# Shaping a minibinder against an Arsenophonus SPOR domain

The target is a SPOR domain-containing protein from Arsenophonus, of which the sequence shown may be a single domain. The binding site combines a stretch of β-strands with neighbouring loops and helices, and the binder is a helical miniprotein of 88 residues.

Target sequence: MVSQNNPANPSSMKSASVATERYFVQIGALSDQAKAAAWQQAVSKKLNTPGRIQPFNNIYRVQLGPFQNAKIAEQIQNKILIELNQSSIIINTK

Starting binder sequence: SMSLAEMLDRAPGIKEMLELAFEKGKARTLLNWLESQLSERDKREYPELVELVDRMRKAGKDEALRIFDEFEAALRRIVEAQRAAAGQ

Predicted complex (target, then binder):
């Protein structure tokens, strides 16, 4: 089998050969940082999913992610609505 | 459903999500969700909140965001009045 090769090709660039989109699911935001953090941690724990707080202007965005593709983010968004009765918006970052 | 005090605390984030929802063509979905978070008691007692959501549904993005400021102000007045009554 012909498989040589060329290990150094950009295979070493596997991570650089595709611009990686990252998706987040934003469930809300609060002005109080501690409350936002508590909310994010509670949802992440309940859904067993990573999350973050993203400061923006005078609010703290409560987000789940990162996710590698839109379909995963959509699955999480649906789960949030069904299980938590919580609206959300999918955010795509570059 | 969500209490009015909780909704007030979340209002800045809901406003941002409404703006994002307009940009993604999902504003009506978000506004339907917002109305659904009002309890039946709160809808009966404060019909002005439902009327403001209805106005936001009929508006474009910039006007809806201005109407949302009225919605938040109404929430604040109601919550402050509820807290004052409870403190008497």
């Amino acid at each position: 089998m012909v498989s040589q090769n060329n290990p150094a090709n950009p295979s070493s660039m596997k991570s650089a050969s595709v611009a990686t989109e990252r998706y987040f699911v934003q469930i809300g935001a609060l002005s109080d940082q501690a409350k936002a953090a508590a909310w994010q941690q509670a949802v992440s724990k309940k859904l067993n999913t990573p999350g973050r707080i993203q400061p923006f202007n005078n609010i703290y965005r409560v987000q789940l992610g990162p996710f590698q593709n839109a379909k995963i983010a959509e699955q999480i968004q649906n789960k949030i609505l069904i299980e938590l009765n919580q609206s959300s918006i999918i955010i795509n970052t570059k | 459903s969500m209490s009015l005090a909780e909704m007030l605390d979340r209002a800045p984030g809901i406003k941002e999500m409404l703006e994002l929802a307009f940009e993604k063509g999902k504003a009506r979905t978000l506004l339907n969700w917002l109305e659904s978070q009002l309890s039946e008691r709160d809808k009966r007692e404060y019909p002005e909140l439902v009327e403001l959501v209805d106005r936001m549904r009929k508006a474009g993005k910039d006007e809806a965001l201005r109407i949302f400021d009225e919605f938040e102000a109404a929430l604040r007045r109601i919550v402050e009045a509820q807290r004052a009554a409870a403190g008497q």

All structures and binding effects described here are computational predictions, not measurements. Each step introduces one or two mutations into the best design so far, called the reference, and compares the result with it.

## Helix 1 around positions 9 to 13

Step 1 makes G13M in binder helix 1, where Gly13 only grazes target Ala29. Evaluated for its predicted effect on binding, the mutation is strongly unfavorable. The variant has no reliable bound model. Glycine lets a helix approach another surface very closely, and methionine probably needs room that is not available.

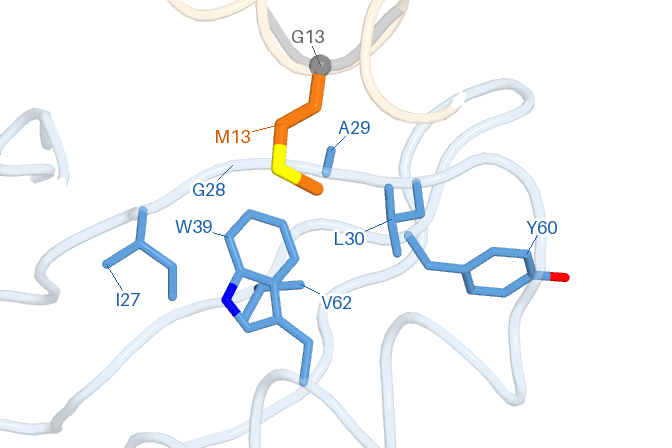
G13M laid onto the reference pose near target Gly28, Ala29 and Leu30, with the old side chain gray, the new one orange and target residues blue. In every panel, a dashed line is a polar contact in that particular model; some don't hold up in repeat predictions, and the text doesn't count them.

Step 2 makes R10D. Binder Arg10 rests against target Leu30 and Trp39 and hydrogen-bonds to target Gln86. Once aspartate is introduced, the predicted interaction weakens sharply, and the binder's placement becomes uncertain. The short, acidic side chain presumably cannot reproduce arginine's reach.

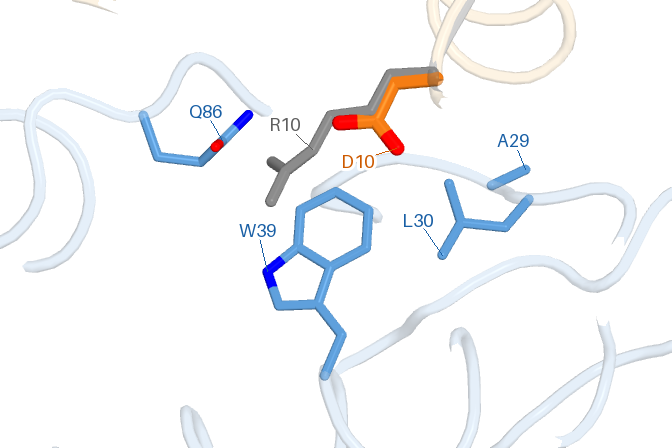
R10D laid onto the reference pose beside target Leu30, Trp39 and Gln86.

Step 3 combines G13W with A21M. Binder Gly13 and Ala21 lightly touch target Ala29 and Ile89, respectively. Carrying both mutations, the binder forms a predicted interaction far weaker than that of the reference, with no dependable pose. Crowding by tryptophan would agree with step 1, but A21M may also contribute.

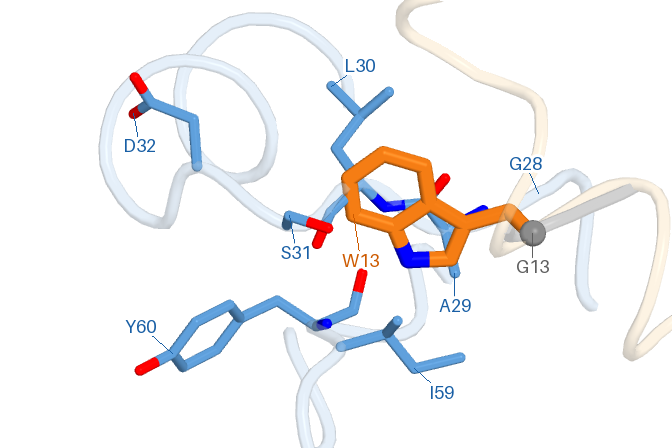
G13W laid onto the reference pose near target Ala29, Leu30 and Ile59.

Step 4 tests R10L, again replacing the arginine that meets target Leu30, Trp39 and Gln86. The computed effect on binding is strongly unfavorable, and no convincing complex emerges. Leucine could suit the nonpolar neighbours, but it is shorter and cannot hydrogen-bond to Gln86, which may account for the loss.

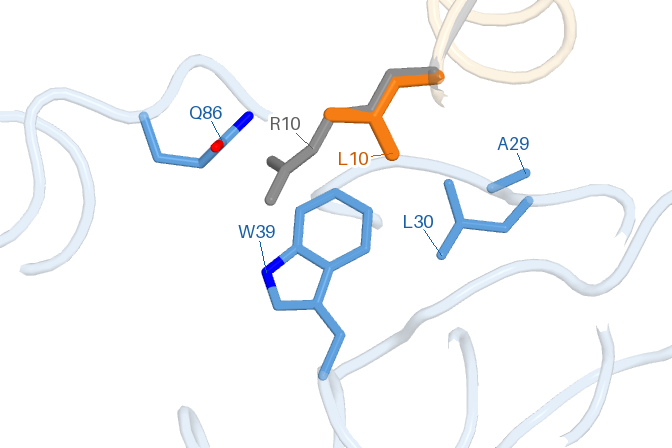
R10L laid onto the reference pose beside target Leu30, Trp39 and Gln86.

Step 5 puts an aromatic ring in place of the same arginine, with R10F. Once it is introduced, the modelled interaction weakens greatly and the pose is again unreliable. The starting design appears to depend on arginine's combination of length and a polar tip, which none of these replacements supplies.

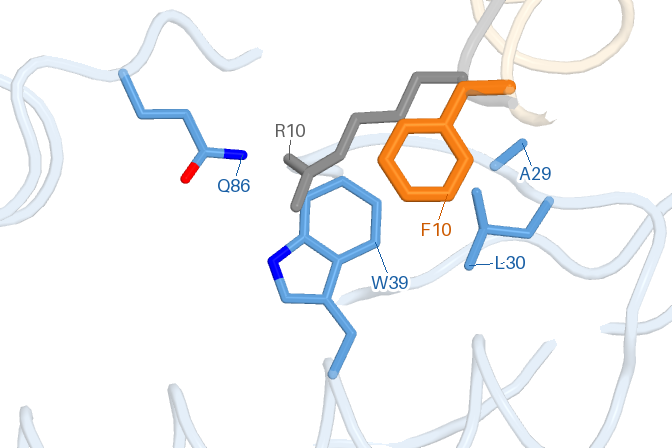
R10F beside target Ala29, Leu30, Trp39 and Gln86.

Step 6 pairs G13V, opposite target Ala29, with K26V in helix 2, where binder Lys26 has no consistent target contact. The variant's predicted interaction is far weaker than the reference's, and its position is unresolved. Branched valine is a poor helix former and may crowd position 13, although the two mutations cannot be separated.

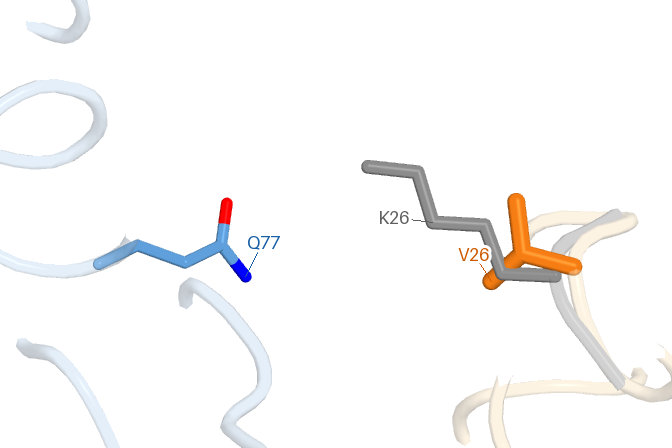
K26V laid onto the reference pose near target Gln77.

Step 7 combines D9A with F22M. Binder Asp9 forms a salt bridge with target Lys35, while Phe22 makes no lasting contact with the target. The predicted effect is unfavorable, though less severely than in the earlier steps, and no trustworthy pose results. Losing the charge pair is one plausible cause; disturbing the binder's own packing at Phe22 is another.

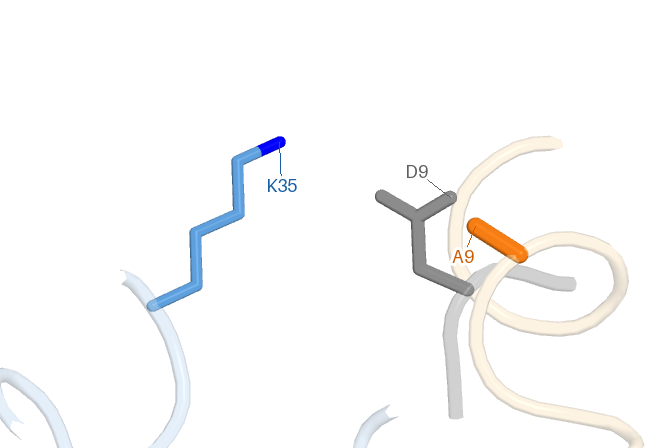
D9A shown with target Lys35.

Step 8 makes G13Y alone, at the glycine that skims target Ala29. With tyrosine in place, the computed interaction weakens markedly and lacks a well-defined geometry. Like step 1, this isolates position 13 and suggests that a large side chain holds the helix away from the target.

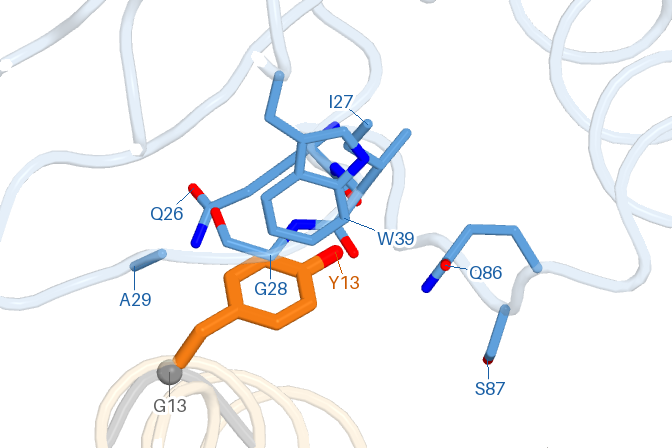
G13Y laid onto the reference pose near target Ile27, Gly28, Ala29 and Trp39.

## Helices 1 and 2 together

Step 9 combines R10D with L30H. Binder Arg10 contacts target Leu30, Trp39 and Gln86, while the binder's own Leu30, in helix 2, just brushes target Ser87. Carrying this pair, the binder forms a predicted interaction far stronger than that of the reference, and the variant becomes the new reference.

Binder Asp10 lies against target Leu30, and binder His30 hydrogen-bonds to target Ser87. Binder Lys26 and Thr29 gain packing against target Ile89 and Ser87, respectively. Meanwhile, binder Met17 loses contact with target Ser88, and binder Trp33 loses its hydrogen bond to the backbone of target Asn85.

Because R10D alone fares badly in step 2, L30H makes the difference when aspartate occupies position 10. Histidine offers the serine a polar partner, as leucine cannot, and may help seat helix 2. Its effect alongside Arg10 is untested.

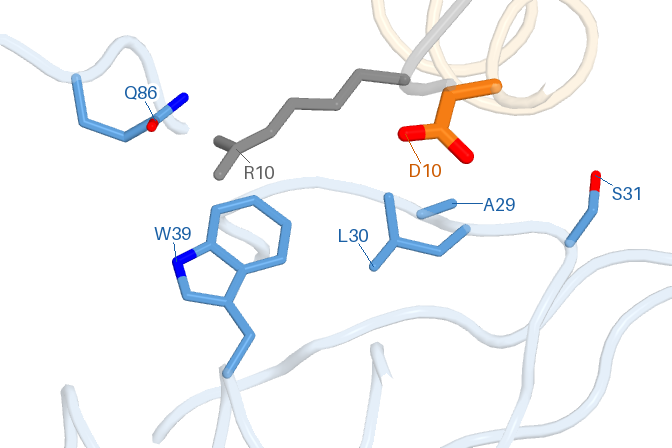
R10D beside target Leu30, Ser31, Trp39 and Gln86.

## The target-facing side of helix 1

Step 10 introduces G13A and L18I. Binder Gly13 now lightly touches target Ala29 and Ile59, and Leu18 has no regular target contact. The predicted effect is strongly unfavorable, with no credible bound arrangement. Even a methyl group may be too much at position 13, but isoleucine could also disturb the binder's fold.

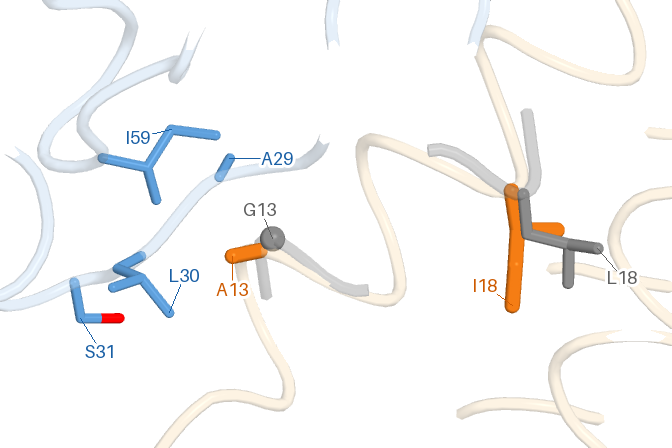
G13A and L18I, with target Ala29, Leu30, Ser31 and Ile59.

Step 11 makes D10E, lengthening the acidic side chain that rests on target Leu30. Once it is introduced, the predicted interaction persists essentially unaltered, so the reference keeps Asp10. Glu10 still meets Leu30 and adds a hydrogen bond to the backbone of target Ser31, while binder Thr29 loses contact with target Ser87. Either acid seems to suit this position.

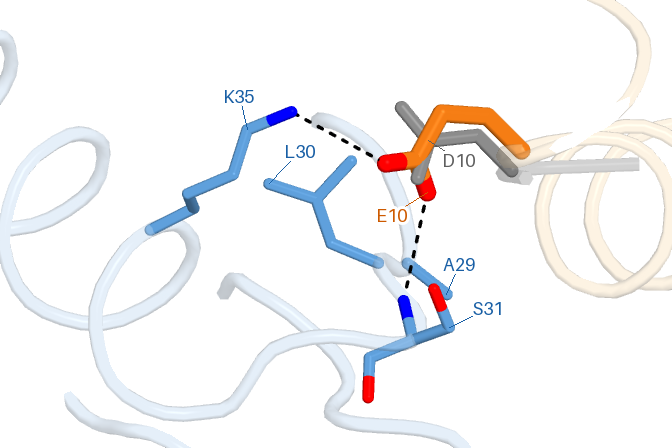
D10E beside target Leu30, Ser31 and Lys35.

Step 12 replaces that aspartate, still against target Leu30, through D10F. The resulting interaction is computed to be far weaker than the reference's. Phe10 retains the Leu30 contact. Binder Met17 and Leu20 gain packing on target Ser88 and Gln26, respectively, and binder Gln37 hydrogen-bonds to target Asn85, while binder Thr29 leaves target Ser87. These gains do not explain the decline; a nonpolar ring may simply be a poor match near target Ser31 and Lys35.

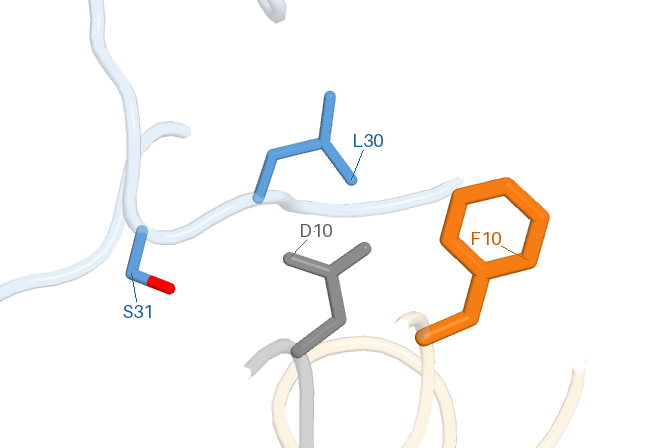
D10F beside target Leu30 and Ser31.

Step 13 tests L20Y, where binder Leu20 nestles against target Ile89 and Ile91. Its predicted effect on binding is unfavorable. Tyr20 keeps both contacts, reaches target Gln26 and hydrogen-bonds to target Arg61. Binder Glu16 and Met17 gain packing on target Arg61 and Ser88, respectively, and the contact between binder Thr29 and target Ser87 disappears. The contacts give no clear reason for the result, though leucine may fit the isoleucines more comfortably.

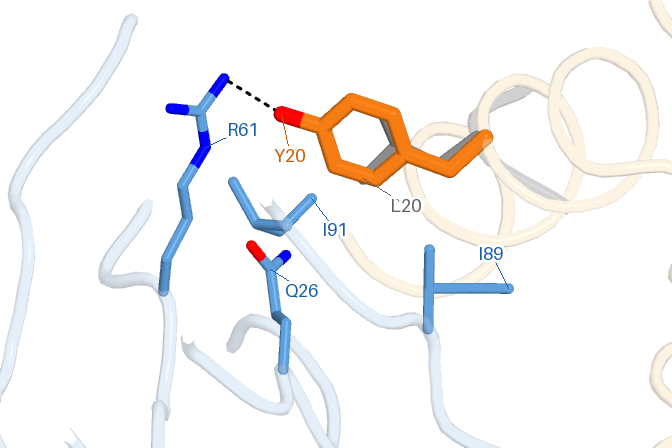
L20Y among target Gln26, Arg61, Ile89 and Ile91.

Step 14 makes K24Q, at a binder lysine that lies along target Ile89. Once glutamine is introduced, the predicted interaction strengthens, and this variant becomes the reference. Gln24 preserves the packing and hydrogen-bonds to the backbone of target Ile90. Elsewhere, binder Asp10 gains a hydrogen bond to the backbone of target Ser31, and binder Met17 regains target Ser88. An amide can both donate and accept hydrogen bonds, which probably makes it a good partner for exposed strand backbone.

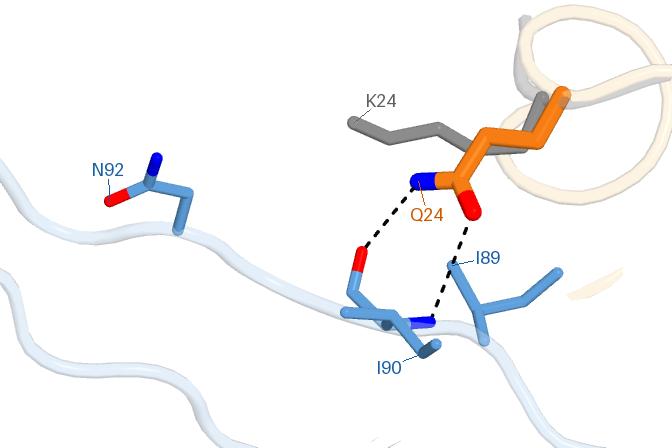
K24Q beside target Ile89, Ile90 and Asn92.

Step 15 makes D10A. In the current reference, binder Asp10 touches target Leu30, hydrogen-bonds to the Ser31 backbone and forms a salt bridge with Lys35. Carrying alanine, the binder has a far weaker predicted interaction than the reference. Ala10 scarcely reaches Leu30, and the backbone of binder Asp9 loses its hydrogen bond to target Ser31, although binder Met17 gains contact with target Ile27. Together with steps 11 and 12, this suggests that the carboxylate anchors this end of the helix.

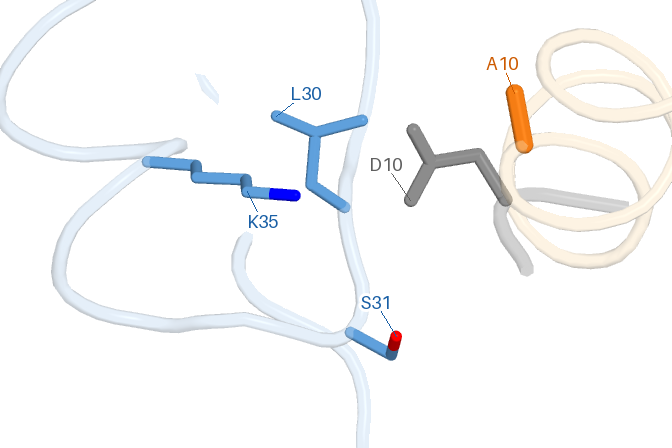
D10A beside target Leu30, Ser31 and Lys35.

## Helix 2 and a position outside the interface

Step 16 combines T29Q with R76E. Binder Thr29 leans on target Leu81, while Arg76, in helix 5, has no persistent target contact. The computed effect of the pair is strongly unfavorable. Gln29 touches target Leu81 and Ser87, binder Met17 gains target Ile27, and Glu76 stays out of the interface. These contacts do not account for the loss, which could arise from either the longer side chain or the charge reversal.

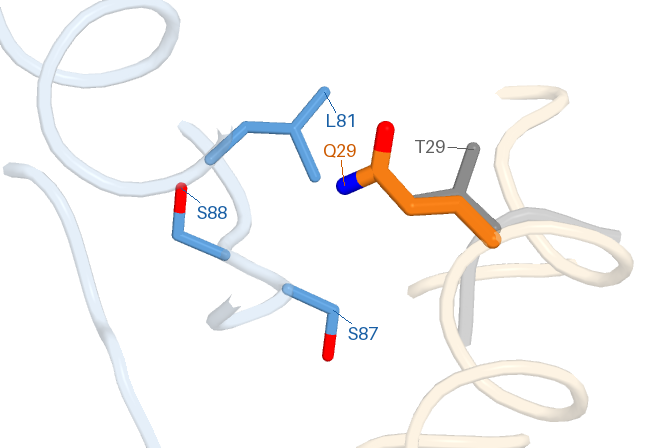
T29Q beside target Leu81, Ser87 and Ser88.

## What the target asks of a binder

The best design is that of step 14, carrying R10D, L30H and K24Q. It is predicted to bind far better than the starting design, and its interface is modelled with confidence.

Final binder sequence: SMSLAEMLDDAPGIKEMLELAFEQGKARTHLNWLESQLSERDKREYPELVELVDRMRKAGKDEALRIFDEFEAALRRIVEAQRAAAGQ

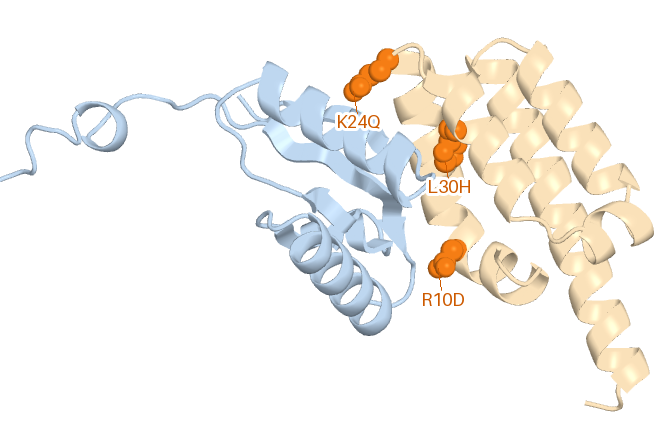
The final complex, with the target pale blue, the binder pale orange and the side chains that differ from the start as orange spheres.

The predictions favor polar anchors around a closely packed centre. Binder position 30 is best served, among the residues tried, by a histidine that hydrogen-bonds to target Ser87. With that histidine present, position 10 favors an acid near target Ser31 and Lys35, and aspartate and glutamate fare about equally. Position 24 favors glutamine, which reaches the backbone of target Ile90.

Between these anchors, binder Met17 packs against target Gln26, Gly28, Ser88 and Ile89, and binder Leu20 and Lys26 also cover Ile89. Binder Glu16 pairs with target Arg61 and Gln26, Thr29 meets target Leu81, and Trp33 rests on target Gln86 and Ser87. Of these, only Leu20 is tested alone, so the others are supported mainly by the modelled structure.

The predictions argue for keeping glycine at binder position 13 and against nonpolar residues at position 10 or tyrosine at position 20. They also caution against equating extra contacts with a better design, or judging a mutation apart from its partners: Asp10 is predicted to be harmful alone, yet valuable in designs that carry His30.